Side-chain replacements in a nanobody directed at a DUF1330 protein

The target is a DUF1330 domain-containing protein from Cyanophyceae, and the sequence used may represent a single domain of it. The site is a largely helical surface, bordered by a loop and by strand residues. All structures and binding effects described here come from computation, not measurement.

Target sequence: MSTIMITVGNLAENGAESLERYAQGVIPLLEQAGVKILGRYQGIEALVGEHPFDLVAVMEFPSLEAMKQFLASDAYGAMIPDRERAFKYLRTFACNTL

Starting nanobody (VHH): QVQLVESGGGLVQAGGSLRLSCAASGSISSFPSVGWYRQAPGKQRELVAVILFGRLALYADSVEGRSTISSDNAKNTVYLQLSSLKPEDTAVYYCNAKKRPEDNALRYYDYWGQGTQVTVSS

Folding the sequences together gives this model.
Amino acid sequence: MSTIMITVGNLAENGAESLERYAQGVIPLLEQAGVKILGRYQGIEALVGEHPFDLVAVMEFPSLEAMKQFLASDAYGAMIPDRERAFKYLRTFACNTL
Amino acid sequence: QVQLVESGGGLVQAGGSLRLSCAASGSISSFPSVGWYRQAPGKQRELVAVILFGRLALYADSVEGRSTISSDNAKNTVYLQLSSLKPEDTAVYYCNAKKRPEDNALRYYDYWGQGTQVTVSS
């Protein structure tokens, strides 16, 4: 039973290099965890509401447990400094498919 | 391995423009990251612009609004257009590409070109 992760974020000032490092470090880890990247999107503008996002990612994990284990892993934890430098706003949440 | 060859550097007056080219020996559309870094004398190499995932262009704040990165997948070439050049843009500009090793390593390896000199006179 698969679980969807949706991530939305805004790039920090001087965040481009850190985002590049974060993305390159995280992709192999996602693949090892059996994650399927369903889509990556660059935001254009806010249509309803006031908060535009620069980046949106949609990913499929094998389960919610797998998702939590991934985020809690030491390997992912090593990427958090680059994540924090890359994004001034980041929200990640788990979803069911309807 | 990937070979990267830069061209288009040179001497330009402040306020001028240059287009840098990076020809890759393989399909550039398959690289998770391709882009440009620069190194001024006595400074660390820094990001200028990069294309992530084949589509997401990112820029260092110092060149945002004055630069455009693009690719021509048919020619396996990445371009960096620089405009409104300043003396502070003087540096050796390096093409960079990342590729995952065939043995499925945990991270991508960096491949670098030899560099092309950009000199901006005041």

Residues are numbered sequentially along each chain, without an antibody numbering scheme. The helical part of the target site runs from A16 to Q32, with E13 and N14 in the loop and L11, R40, Q42 and L55 on strands. Each candidate makes replacements in the binder and is compared with the parent sequence, meaning the best design so far.

1. F53I with L58Y seems to diminish predicted affinity sharply. In the parent, these CDR2 residues supply nonpolar contacts: F53 lies against target A23, I27 and R40, and L58 against target L19. The candidate cannot be placed reliably. Isoleucine may cover too little surface, or tyrosine may be too bulky, and neither is kept.

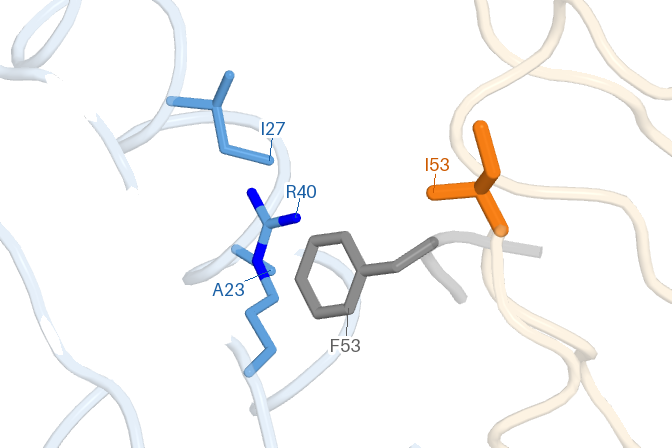
F53I, overlaid on the parent's pose near target A23, I27 and R40, with the old side chain gray, the new one orange and target residues blue. These views use one predicted model apiece and draw its polar contacts as dashes; only those that persist from model to model count as bonds in the text.

2. Introducing F53L and L106F gives a decline in predicted binding. Position 53 again loses its ring, while L106 in CDR3, which touches target Q32, gains one. With no dependable pose, the two effects cannot be separated, though leucine may lack the flat face that phenylalanine offers target A23, I27 and R40. The parent stands.

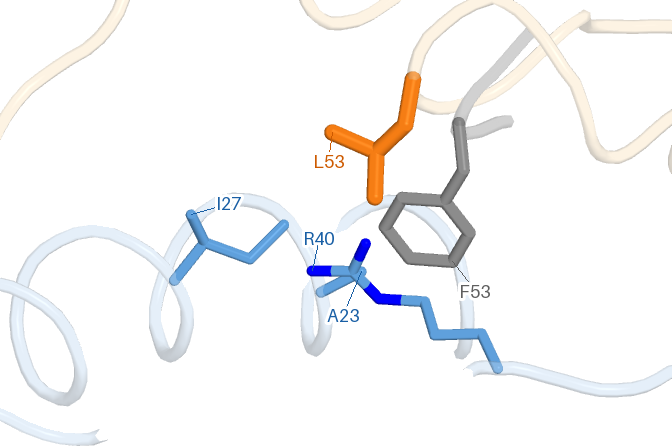
F53L beside target A23, I27 and R40.

3. Predicted binding by the L106I, R107G variant resembles that of the parent sequence. I106 keeps the contact with target Q32 and adds L29, while G107 grazes target P28 where arginine had no consistent partner. Backbone hydrogen bonds to target Q24 and Q32 appear, but side-chain packing against target A16, Q24 and Q42 is lost elsewhere. These changes apparently cancel, and the parent is retained.

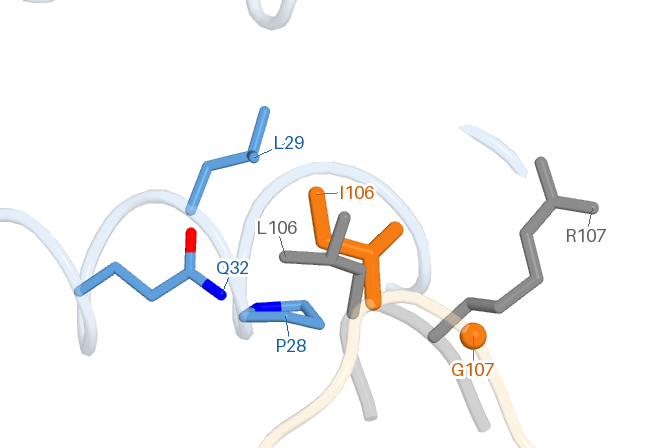
L106I and R107G with target P28, L29 and Q32.

4. With L52R and L58R introduced, the computed affinity falls steeply. The two CDR2 leucines rest against target E20 and L19, respectively. Arginine could in principle pair with the glutamate, yet no credible complex emerges. Two long, charged side chains probably suit this closely packed surface poorly, and both are discarded.

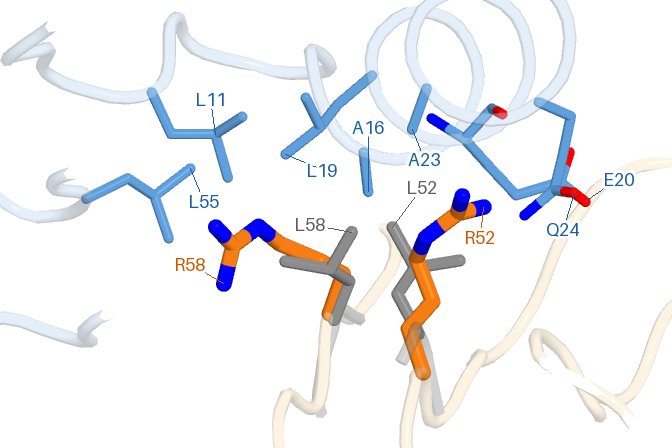
L52R and L58R, overlaid on the parent's pose near target L19, E20, A23 and L55.

5. Probably, P32G and R100H leave the binder holding the target about as tightly in the model. In CDR1, a glancing proline contact with target Q24 becomes a backbone hydrogen bond. In CDR3, H100 gives up the salt bridge to target E31, instead hydrogen bonding to target Q24 and lying against P28. The salt bridge thus appears dispensable when other contacts compensate. The parent remains.

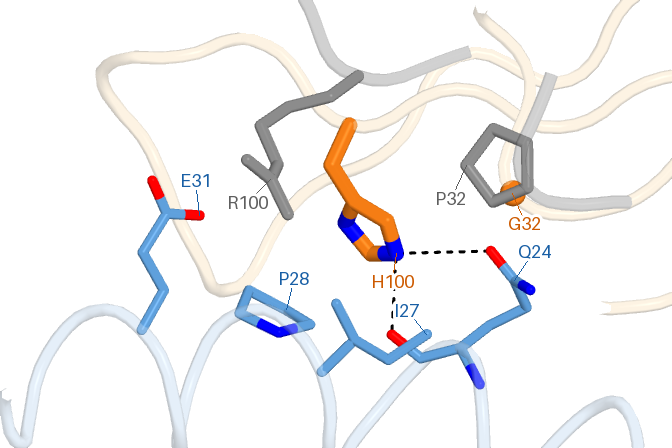
R100H and P32G with target Q24, I27, P28 and E31.

6. F31L with R100Q seems to weaken predicted affinity greatly, and the docking becomes uncertain. Glutamine cannot form the salt bridge to target E31, but the preceding candidate tolerates that loss. Glutamine may fail to compensate as histidine does, or binder F31, which has no lasting target contact, may help to shape CDR1. Neither replacement is adopted.

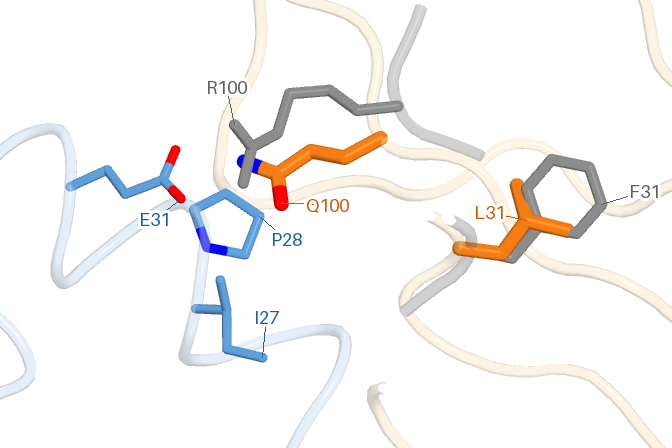
R100Q and F31L, overlaid on the parent's pose near target I27, P28 and E31.

7. Introducing K98H and Y108F brings a large decline in predicted binding. In the parent's CDR3, K98 forms a salt bridge with target E20 and touches Q24, while Y108 covers target Q24 and P28. No reliable pose is found. Histidine is shorter than lysine and mostly uncharged, so it plausibly loses the salt bridge, although the missing tyrosine hydroxyl cannot be excluded as a cause. The parent is kept.

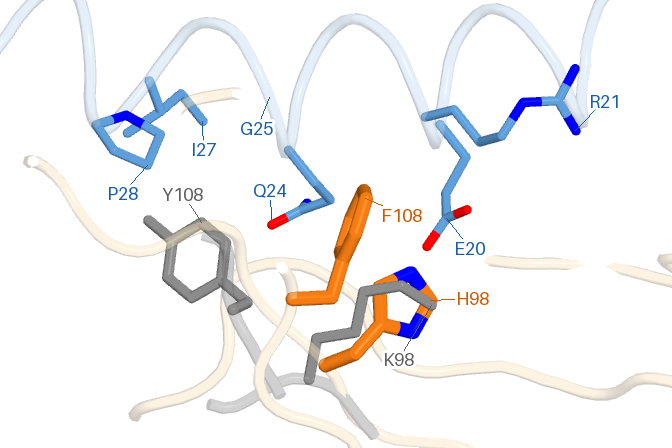
Y108F and K98H, overlaid on the parent's pose near target E20, Q24, I27 and P28.

8. Predicted binding by the S33E, Y108W variant trails far behind that of the parent sequence. S33 in CDR1 hydrogen bonds to target E20, so a glutamate here would bring like charges together. Tryptophan may also crowd target Q24 and P28. Both explanations are inferences, since the candidate has no well-defined pose, and it is set aside.

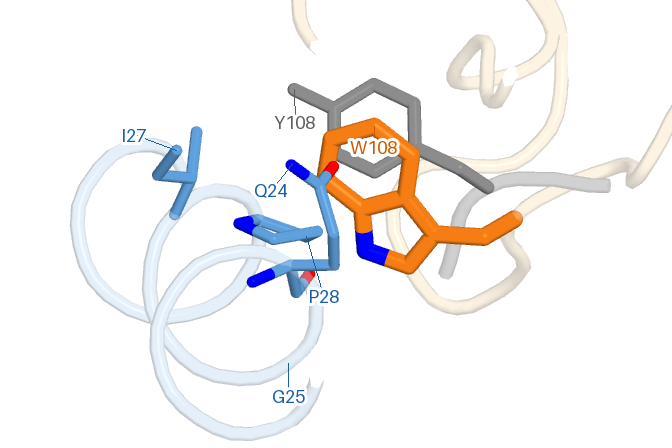
Y108W, overlaid on the parent's pose near target Q24, G25, I27 and P28.

9. With P32L and Y108F introduced, the computed affinity rises markedly. L32 settles against target Q24, which proline only brushed, and F108 adds target I27 to the Q24 and P28 contacts of tyrosine. Binder S33 and Y37 gain packing against target E20 and E17, respectively, and binder L52 shifts from target E20 to L19. Better nonpolar coverage of the helix probably explains the gain, though neither replacement is tested alone. Since Y108F also occurs in candidate 7, K98H becomes the likelier liability there. This candidate is the new parent sequence.

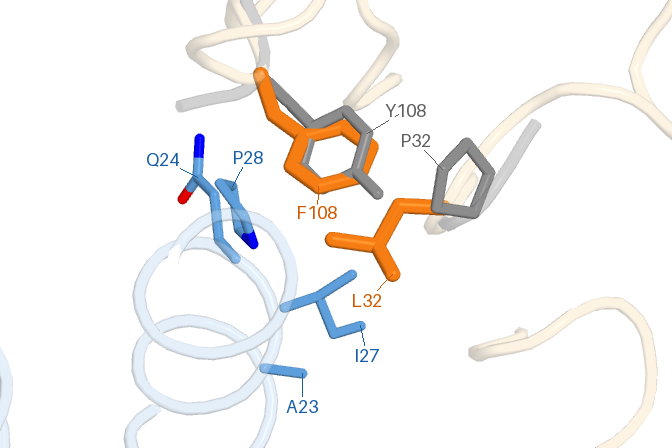
Y108F and P32L with target A23, Q24, I27 and P28.

10. L32T and V50L probably leave the binder attached much less tightly in the model. The shorter, polar T32 loses target Q24 and only skims I27. L50 in CDR2 touches target E20 as valine does, but the hydrogen bond from binder D110 to target Q24 disappears. Poorer coverage of that glutamine is a plausible cause, although extra bulk at position 50 may contribute. The parent is unchanged.

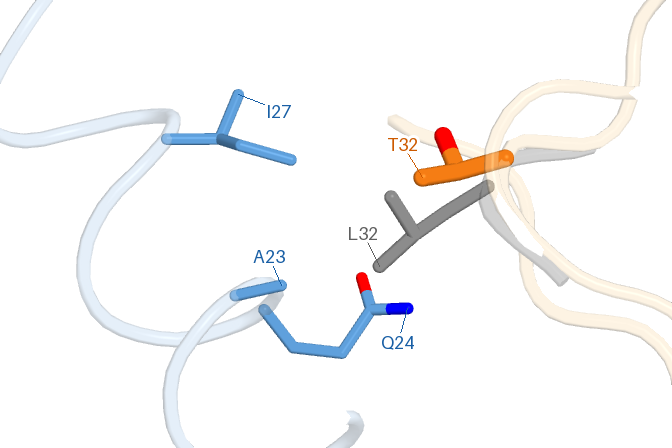
L32T near target A23, Q24 and I27.

11. V50I with L56F seems to reduce predicted affinity severely. Both enlarge CDR2 side chains already in contact with the target: V50 at E20, and L56 at the strand residues Q42 and L55. The candidate yields no trustworthy pose. This is a second loss involving a larger residue at position 50, which hints at limited room there. Neither replacement is retained.

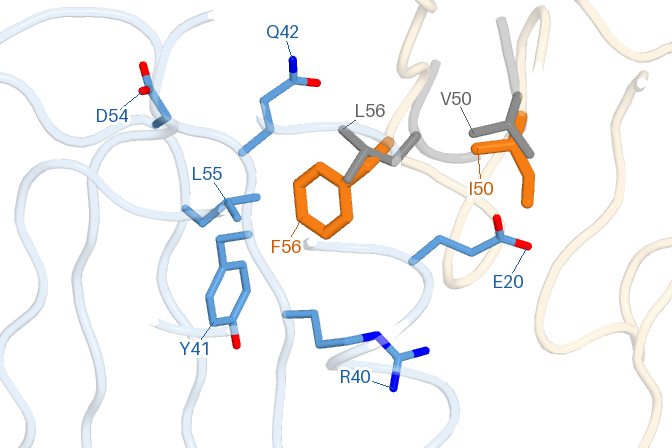
L56F and V50I with target E20, R40, Q42 and L55.

12. Introducing L56I and K98R produces a steep decline in predicted binding, again without a settled pose. Isoleucine branches closer to the backbone than leucine and may fit target Q42 and L55 less well. Arginine retains the positive charge, but its broader tip may not fit where lysine meets target E20 and Q24. Either position could depend on exact shape, and the parent stands.

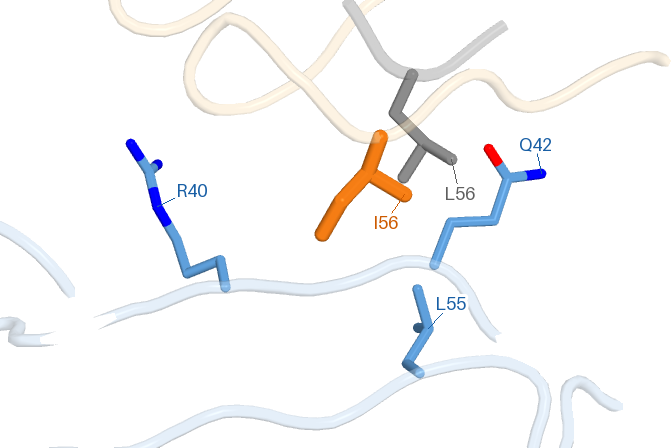
L56I beside target R40, Q42 and L55.

13. Predicted binding by the P101S, A105K variant surpasses that of the parent sequence. Neither CDR3 position touches the target consistently, before or after replacement, so the contacts do not explain the gain. Altered loop flexibility or charge is conceivable. Both replacements are carried forward in the new parent sequence.

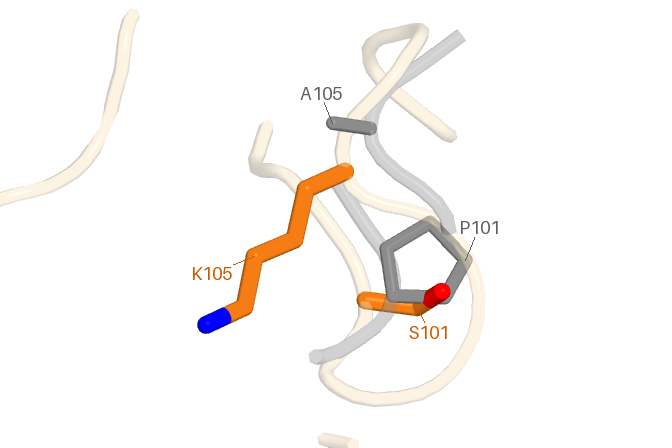
P101S and A105K, with no target residue close enough to be drawn.

14. With F53K and Y59F introduced, the computed affinity drops sharply, and the binder's placement becomes unreliable. Y59 in CDR2 has only marginal contact with target A16, whereas F53 covers target A23, I27 and R40. Lysine removes that ring and brings a positive charge near the target arginine, making it the more likely cause. The candidate is discarded.

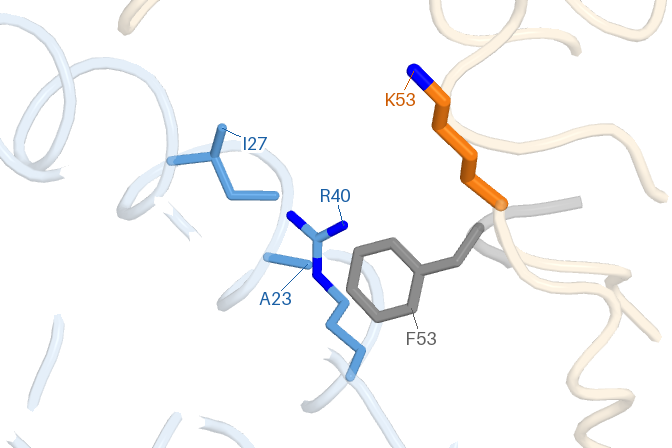
F53K, overlaid on the parent's pose near target A23, I27 and R40.

15. Probably, L58I and F108V leave the modelled binding far weaker. I58 retains target L19 and adds A16. V108, however, scarcely reaches target Q24, losing the backbone hydrogen bond to it and the ring's coverage of target I27 and P28. The hydrogen bond from binder D110 to target Q24 also goes. These losses point to position 108, without clearing L58I, and the parent is kept.

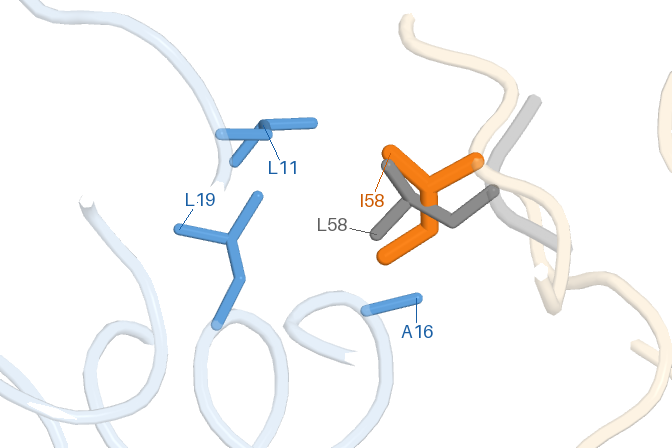
L58I with target L11, A16 and L19.

16. F53Y with Y59W seems to leave predicted affinity essentially intact. Y53 keeps target A23 and R40 but loses I27, and W59 remains on the fringe of target A16. Alongside the losses involving isoleucine, leucine and lysine, this suggests that position 53 favors an aromatic ring. With no clear gain, the parent remains.

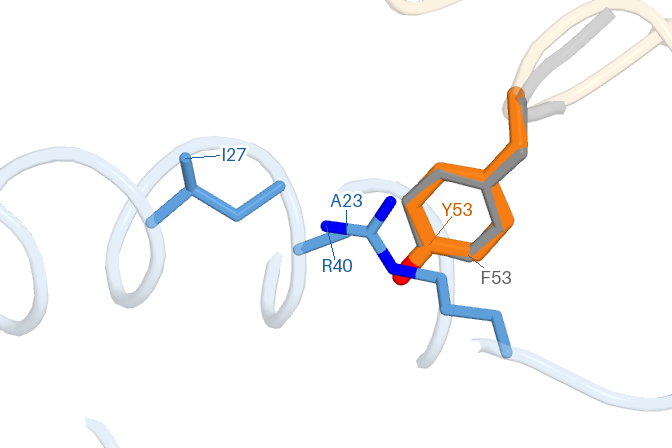
F53Y beside target A23, I27 and R40.

17. Introducing S101N and E102P gives no appreciable shift in predicted binding. Both positions lie in a stretch of CDR3 that makes no sustained target contact in either design, which may explain the tolerance. Neither replacement is carried forward.

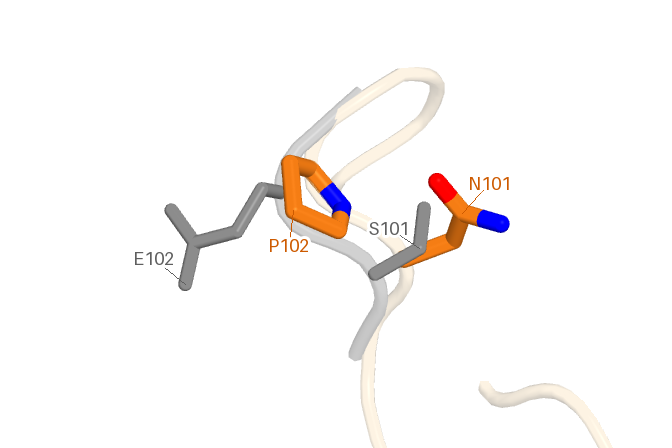
S101N and E102P, with no target residue near enough to be shown.

The best design overall is candidate 13, which carries P32L, P101S, A105K and Y108F. Its interface is modelled with confidence, and it is predicted to bind far better than the starting nanobody.

Final sequence: QVQLVESGGGLVQAGGSLRLSCAASGSISSFLSVGWYRQAPGKQRELVAVILFGRLALYADSVEGRSTISSDNAKNTVYLQLSSLKPEDTAVYYCNAKKRSEDNKLRFYDYWGQGTQVTVSS

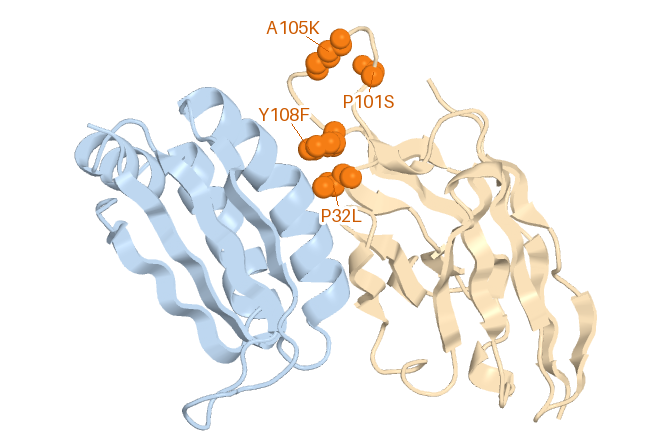
The final complex, with the target pale blue, the binder pale orange and side chains that differ from the start as orange spheres.

The predictions favor a binder that combines polar contacts to target E20 with nonpolar coverage of the helix around it. That glutamate is met by a small hydrogen-bond donor at binder position 33, by framework Y37 and by lysine at 98, with valine at 50 alongside. Target Q24, I27 and P28 are best covered by leucine at 32 and phenylalanine at 108, supported by a hydrogen bond from D110. Target A23 and R40 favor an aromatic ring at 53, while leucines at 52, 56 and 58 cover target L19, A23, Q42 and L55. At the edges, framework L47 and D61 meet the target between E13 and E17, and R100 forms an apparently replaceable salt bridge with target E31.

Because every replacement is tested in a pair, the cautions are provisional. The predictions disfavor an acidic residue facing target E20, substitutes for binder K98, added bulk at 50, charged or reshaped side chains in place of the CDR2 leucines, a short polar side chain at 32, and loss of the ring at 53 or 108.